User: A methionine at the very tip of the target's chain lies cradled by nanobody side chains. The target is a BrnT family toxin from an Acidobacteriota bacterium.

Target: MEFEWDENKNVANIKNHDGISFEKAVKAFDDDLAIPFEDLEHSDENETRYGLIEMCETSLVFVSFTFRGENCRIISARKASRKMEKIYADND

Starting nanobody: QVQLQESGGGLVQAGGSLRLSCVASGRSLSGDPVVWFRQAPGKERKFVAAILRRSIFYAESVKGRFTISRDNAKNTVHLQMNSLKPEDTAVYYCHSLRLRYGESYWGKGTQVTVSS

Structure prediction before any mutation:
Amino acid sequence: MEFEWDENKNVANIKNHDGISFEKAVKAFDDDLAIPFEDLEHSDENETRYGLIEMCETSLVFVSFTFRGENCRIISARKASRKMEKIYADND
Amino acid sequence: QVQLQESGGGLVQAGGSLRLSCVASGRSLSGDPVVWFRQAPGKERKFVAAILRRSIFYAESVKGRFTISRDNAKNTVHLQMNSLKPEDTAVYYCHSLRLRYGESYWGKGTQVTVSS
């Protein structure tokens, strides 16, 4: 499985979301106490979007992604909300 | 050196069940992402299910019918496949990732054939 993304979206994500790059977000897929979500708000009949709450370096991050063929496509990565932080803390 | 070996494939009638196993040797899979893909003849490999340490993801086409699980004691990941359909016919591959080390491993695949 390879990770893919739109580089323009990666550049915008770094600018708009606290310097979080998709490269860094992918590194947190490995193990840790990540918590999965299905992103029903942004899913449609043609594409299921998934979310992962993960510790990325020293920040808790929510990563949105989908699967296309044998690839994992990263859509966005941003600092976790207070609600997400609580979910993550209660799970550990 | 990690080696992955799938087993449990075969011929089954529609509505039937199969349990696939992916066994690793040479290193423990504990905590590593493991992903099942499938490839029908003449098609690209497509995502089926993934298991991370605590997170599980399914393709929409198999959700509710397939269950991925991990047995760390046996260094094995399973794919329980229920309510099988002819469109599930494919070679099923397990794939292990070690993103920290830039490593990836593929099994040789196991054939699943679902007859109507």
């Amino acid at each position: 499985m390879e990770f893919e993304w739109d580089e323009n979206k990666n550049v915008a994500n770094i600018k708009n979301h606290d310097g979080i790059s998709f490269e860094k977000a992918v590194k947190a897929f490995d193990d840790d106490l990540a918590i999965p979500f299905e992103d029903l708000e942004h899913s449609d009949e043609n594409e299921t979007r998934y979310g992962l709450i993960e510790m990325c370096e020293t920040s808790l991050v929510f990563v949105s992604f989908t699967f296309r063929g044998e690839n994992c496509r990263i859509i966005s990565a941003r600092k976790a909300s207070r609600k997400m932080e609580k979910i993550y803390a209660d799970n550990d | 050196q990690v080696q992955l070996q799938e087993s449990g494939g075969g011929l089954v009638q529609a509505g039937g069940s199969l349990r696939l196993s992916c066994v690793a040797s040479g290193r423990s899979l504990s905590g590593d992402p493991v992903v099942w893909f499938r490839q029908a003849p003449g098609k690209e490999r497509k995502f089926v299910a993934a298991i991370l340490r605590r997170s599980i993801f399914y393709a929409e086409s198999v959700k509710g019918r397939f269950t991925i699980s991990r047995d760390n004691a046996k260094n094995t990941v399973h794919l329980q496949m229920n309510s099988l359909k002819p469109e599930d016919t494919a070679v099923y591959y397990c794939h292990s990732l070690r993103l920290r080390y830039g490593e990836s491993y593929w099994g040789k695949g196991t054939q699943v054939t679902v007859s109507s």

How do they meet?

Advisor: The structures are computer models, and every outcome is predicted by scoring them, not measured. Numbering runs sequentially along each chain, with no antibody scheme.

That methionine, Met1, rests against binder Val35, Phe37, His95 and Leu97. The binder's CDR2 loop lies along target Asp32 to Pro36 and the strand residues Tyr50 and Phe65, while CDR3 reaches target Phe29 and Asp30 on a helix.

User: What does F57Y do in CDR2?

Advisor: F57Y scores below the starting design. Binder Phe57 sits against target Pro36, Tyr50 and Phe65, whereas the mutant cannot be placed reliably. The added hydroxyl may be unwelcome in this largely nonpolar patch.

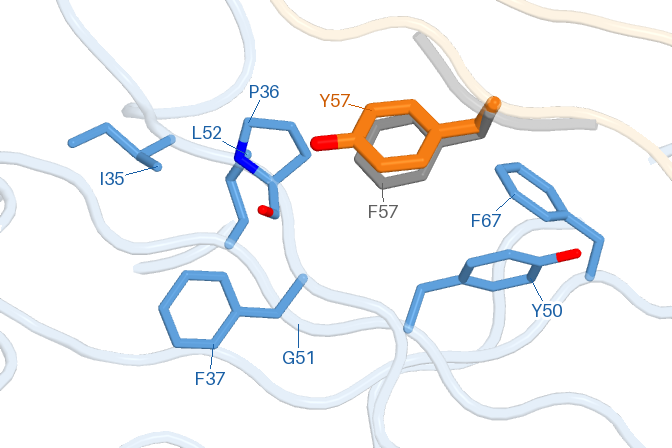
F57Y overlaid on the earlier pose near target Pro36 and Tyr50, with the old side chain gray, the new one orange and target residues blue. The close-ups each come from a single predicted structure, whose polar contacts are dashed; the text counts only contacts that most of the models share.

User: And L97M in CDR3?

Advisor: L97M scores about level with the start, which remains the running best. Leucine and methionine both lean on target Met1, so either hydrophobic side chain seems to serve.

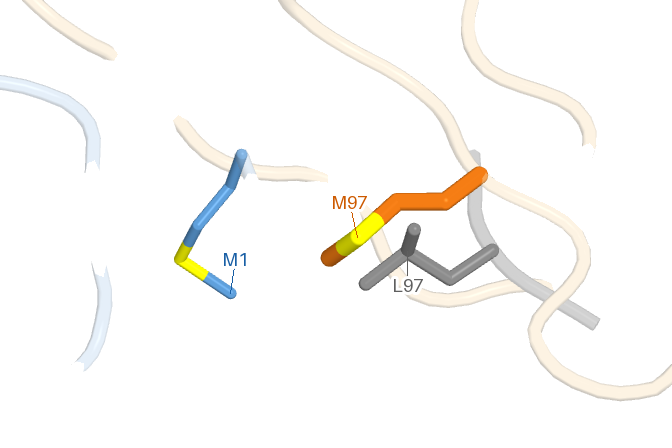
L97M beside target Met1.

User: What about F57G?

Advisor: F57G scores below the start. Glycine removes the whole side chain that meets target Pro36, Tyr50 and Phe65, and may loosen the backbone too. No dependable binding arrangement emerges.

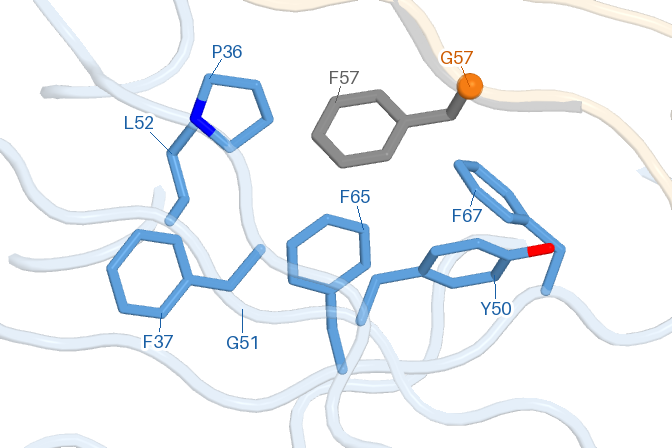
F57G on the earlier pose, near target Pro36, Tyr50 and Phe65.

User: How does F57A fare?

Advisor: It also scores below the start, with its placement uncertain. Alanine is less flexible than glycine, so the missing ring is the likelier shared problem: a methyl group can hardly span target Pro36, Tyr50 and Phe65.

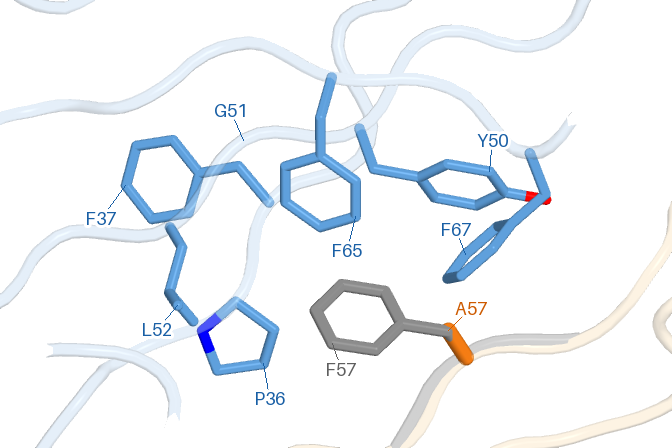
F57A on the earlier pose, facing target Pro36, Tyr50 and Phe65.

User: What happens with G31K in CDR1?

Advisor: This mutant scores below the start. Binder Gly31 has no consistent contact with the target, and the lysine version has no trustworthy pose, so the contacts do not explain the result.

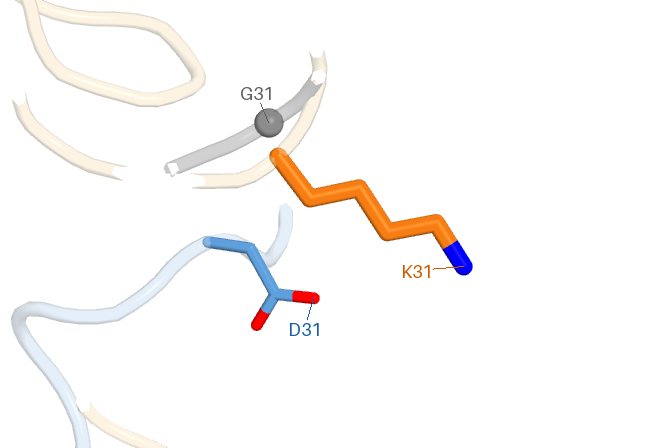
G31K on the earlier pose, near target Asp31.

User: And R100L in CDR3?

Advisor: R100L scores below the start. Binder Arg100 forms a salt bridge with target Asp30, which leucine cannot do. The mutant's position is unresolved, but a greasy side chain plausibly suits this acidic spot poorly.

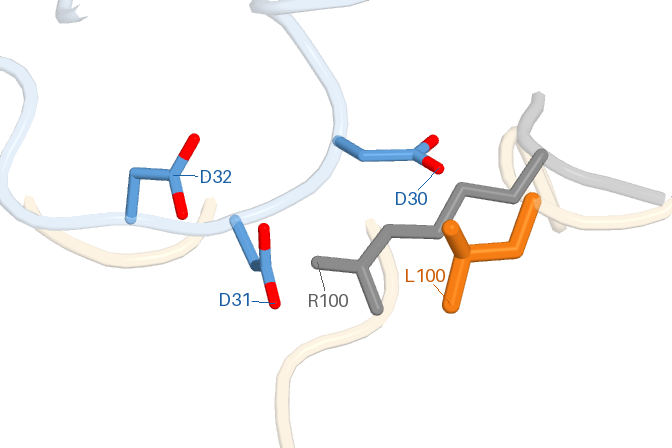
R100L on the earlier pose, by target Asp30, Asp31 and Asp32.

User: What does F57H give?

Advisor: With F57H, the design scores below the start and finds no settled pose. Histidine keeps a ring, but a smaller, more polar one, probably a poorer partner for target Pro36, Tyr50 and Phe65.

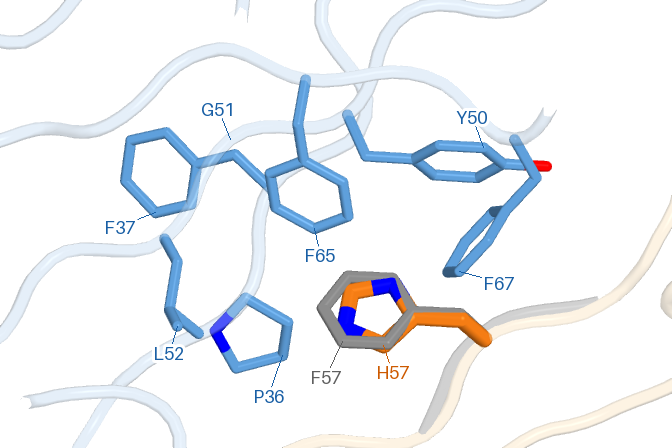
F57H on the earlier pose, among target Pro36, Tyr50 and Phe65.

User: How about L52Q in CDR2?

Advisor: L52Q scores below the start. Binder Leu52 only grazes target Phe29 and the target's own Leu52, and the mutant cannot be positioned with confidence. Even that light contact may favor a nonpolar side chain over an amide.

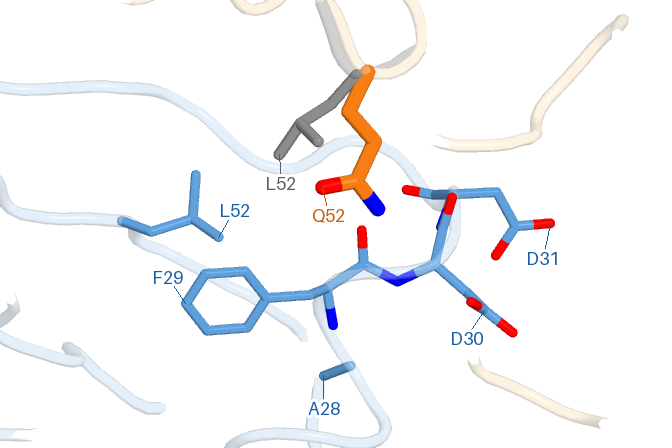
L52Q on the earlier pose, near target Phe29 and Leu52.

User: What about R100S?

Advisor: R100S scores far above the start and becomes the running best. The salt bridge to target Asp30 is gone and serine merely brushes that residue, so the contacts alone do not account for the gain. Given the leucine result, one inference is that this position prefers a side chain both small and polar.

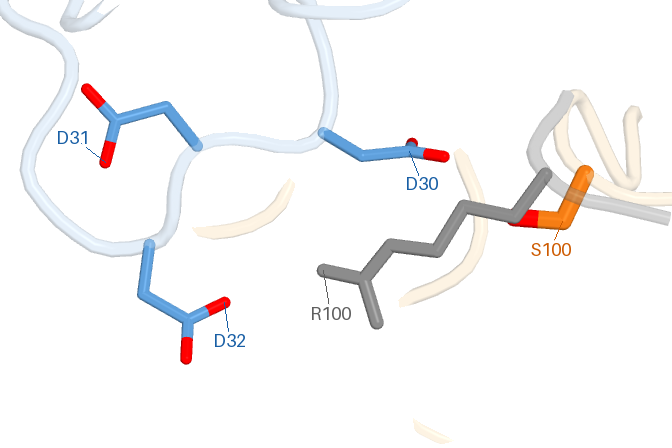
R100S beside target Asp30, Asp31 and Asp32.

User: What does Y58F do in CDR2 of that design?

Advisor: Y58F scores roughly even with the running best and is not kept. Binder residue 58 hydrogen-bonds to target Tyr50 through its backbone, so the bond survives without the hydroxyl. Elsewhere, binder Arg54 gains contact with target Asn91, while binder Val35 loses target Met1.

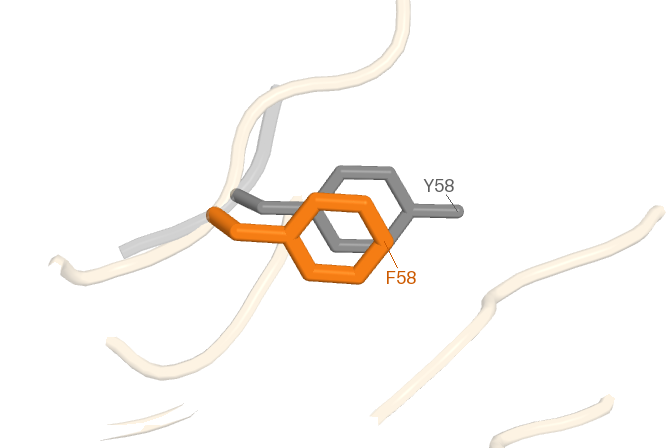
Y58F, with no target residue near enough to draw.

User: And F57L?

Advisor: F57L scores far below the running best. Phenylalanine's fit against target Pro36, Tyr50 and Phe65 gives way to an uncertain pose. Leucine is nonpolar too, which suggests that size and flatness also matter.

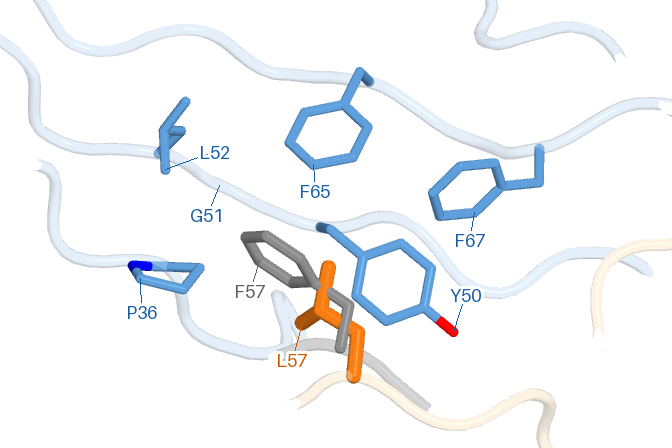
F57L near target Pro36, Tyr50 and Phe65.

User: How does R54L in CDR2 fare?

Advisor: It scores far below the running best. Binder Arg54 lies against target Leu33 and, in this design, hydrogen-bonds to the backbone of target Asn91. The mutant has no reliable placement. Leucine could mimic arginine's nonpolar stem, so the loss probably reflects the missing reach and polar tip.

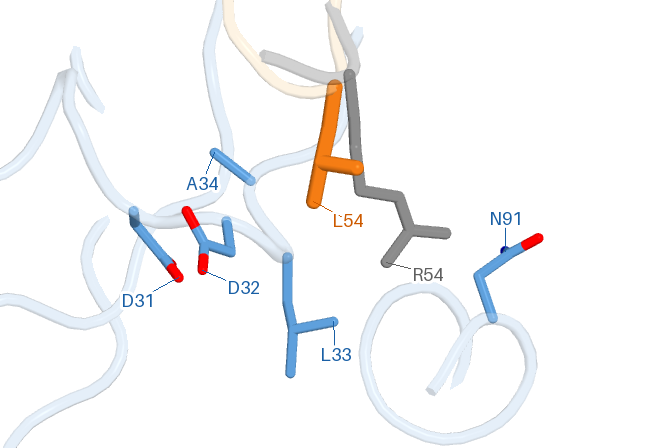
R54L on the earlier pose, near target Leu33 and Asn91.

User: What happens with L99A in CDR3?

Advisor: L99A scores above the running best and is carried forward with R100S. Binder Leu99 touches target Phe3, Phe29 and Asp30. Alanine keeps the Phe3 contact, and its backbone now hydrogen-bonds to Asp30, perhaps because less bulk lets the loop settle against the helix. Binder Arg54 also picks up target Ile35.

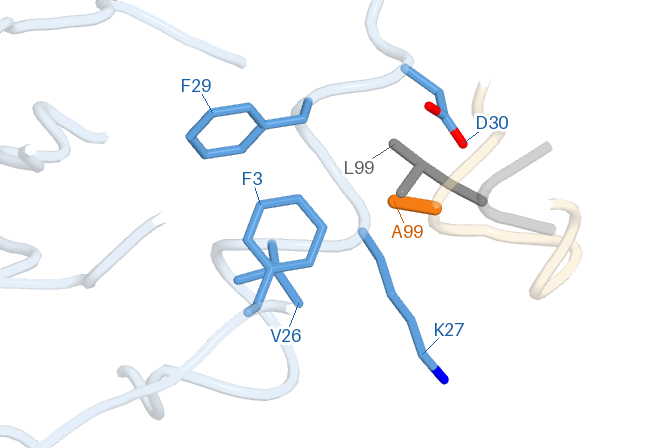
L99A among target Phe3, Phe29 and Asp30.

User: What does F57L do on the L99A/R100S background?

Advisor: Again F57L scores far below the running best. Leucine still reaches target Pro36, Tyr50 and Phe65, but misses target Leu52, which phenylalanine touches here. Binder Arg54 also loses target Ile35, and binder Glu60 comes near the similarly charged target Glu38. Leucine seems to fill the patch incompletely.

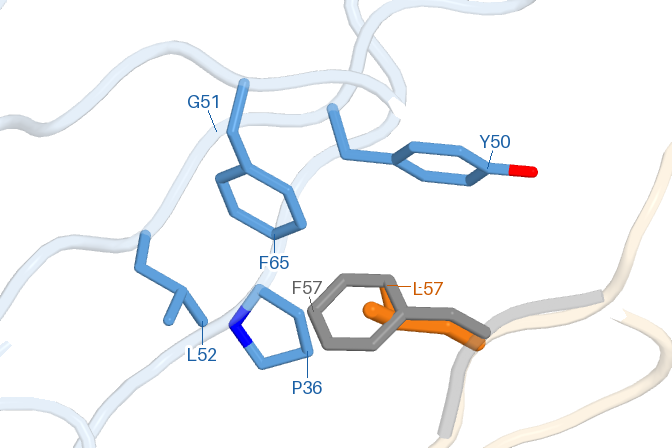
F57L with target Pro36, Tyr50, Leu52 and Phe65.

User: And R54S?

Advisor: This substitution scores far below the running best. Arginine lies along target Leu33 and Ile35 and bonds to the Asn91 backbone, while serine offers only a hydrogen bond to the backbone of target Ala34. Binder Val35 regains target Met1, but binder Phe47 loses target Tyr50. Together with R54L, this suggests the position needs both length and polarity.

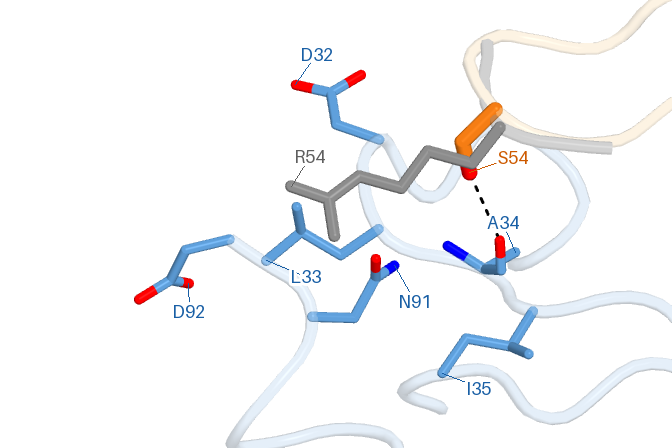
R54S near target Leu33, Ala34, Ile35 and Asn91.

User: How about P33I in CDR1?

Advisor: P33I scores above the running best and is kept. Proline and isoleucine alike only skim target Phe29 and Asp30. The gains appear elsewhere: binder Val35 meets target Met1, binder Ala99 meets target Val26, and binder Arg54 hydrogen-bonds to the backbone of target Asp92. The effect may be indirect, with the removal of a rigid proline letting nearby residues adjust.

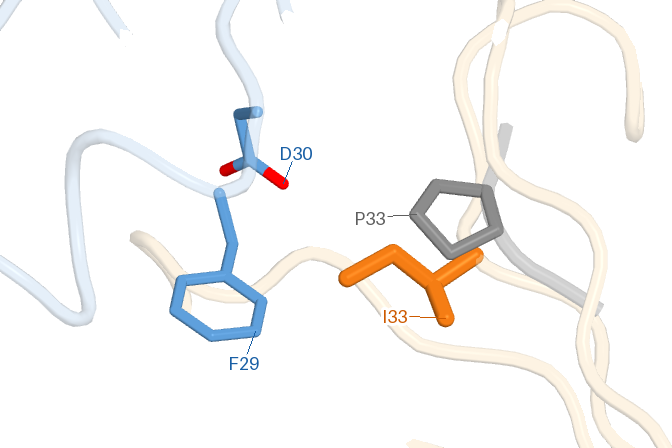
P33I beside target Phe29 and Asp30.

User: Which design is best overall?

Advisor: P33I/L99A/R100S, which scores far above the start and has a confidently predicted interface.

Its sequence: QVQLQESGGGLVQAGGSLRLSCVASGRSLSGDIVVWFRQAPGKERKFVAAILRRSIFYAESVKGRFTISRDNAKNTVHLQMNSLKPEDTAVYYCHSLRASYGESYWGKGTQVTVSS

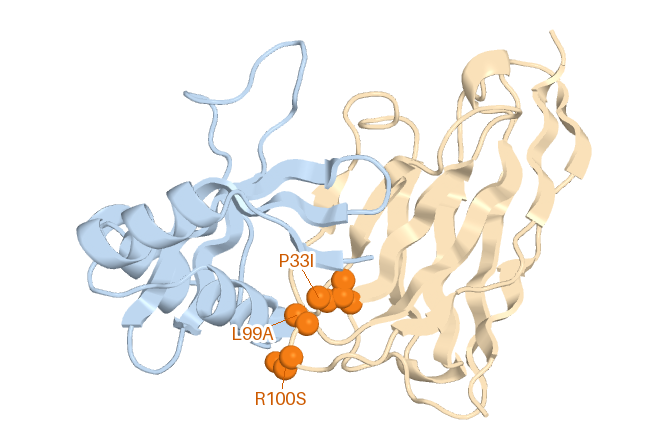
The whole final complex, target pale blue and binder pale orange, with the P33I/L99A/R100S side chains as orange spheres.

User: So what does this target want from a binder?

Advisor: In CDR2, the predictions favor phenylalanine at binder position 57, covering target Pro36, Tyr50, Leu52 and Phe65. They favor arginine at 54, which lies on target Leu33 and bonds to the backbone at the target's C-terminal end, and leucine over glutamine at binder position 52.

Facing the helix, they favor small CDR3 residues. In the final model, binder Ala99 touches target Phe3 and Val26, Ala99 and Ser100 both hydrogen-bond to target Asp30, and Ser100 also bonds to the backbone of target Lys27. Nearby, isoleucine is preferred to proline at binder position 33.

Binder position 97 accepts leucine or methionine against target Met1, and position 58, which bonds through its backbone, accepts tyrosine or phenylalanine. Modelled salt bridges link binder Arg45, Arg53 and Lys63 to target Glu70, Asp32 and Glu38 respectively, though no mutant tests them.

The predictions disfavor smaller or more polar replacements for binder Phe57, leucine or serine at 54, leucine at 100 and lysine at 31.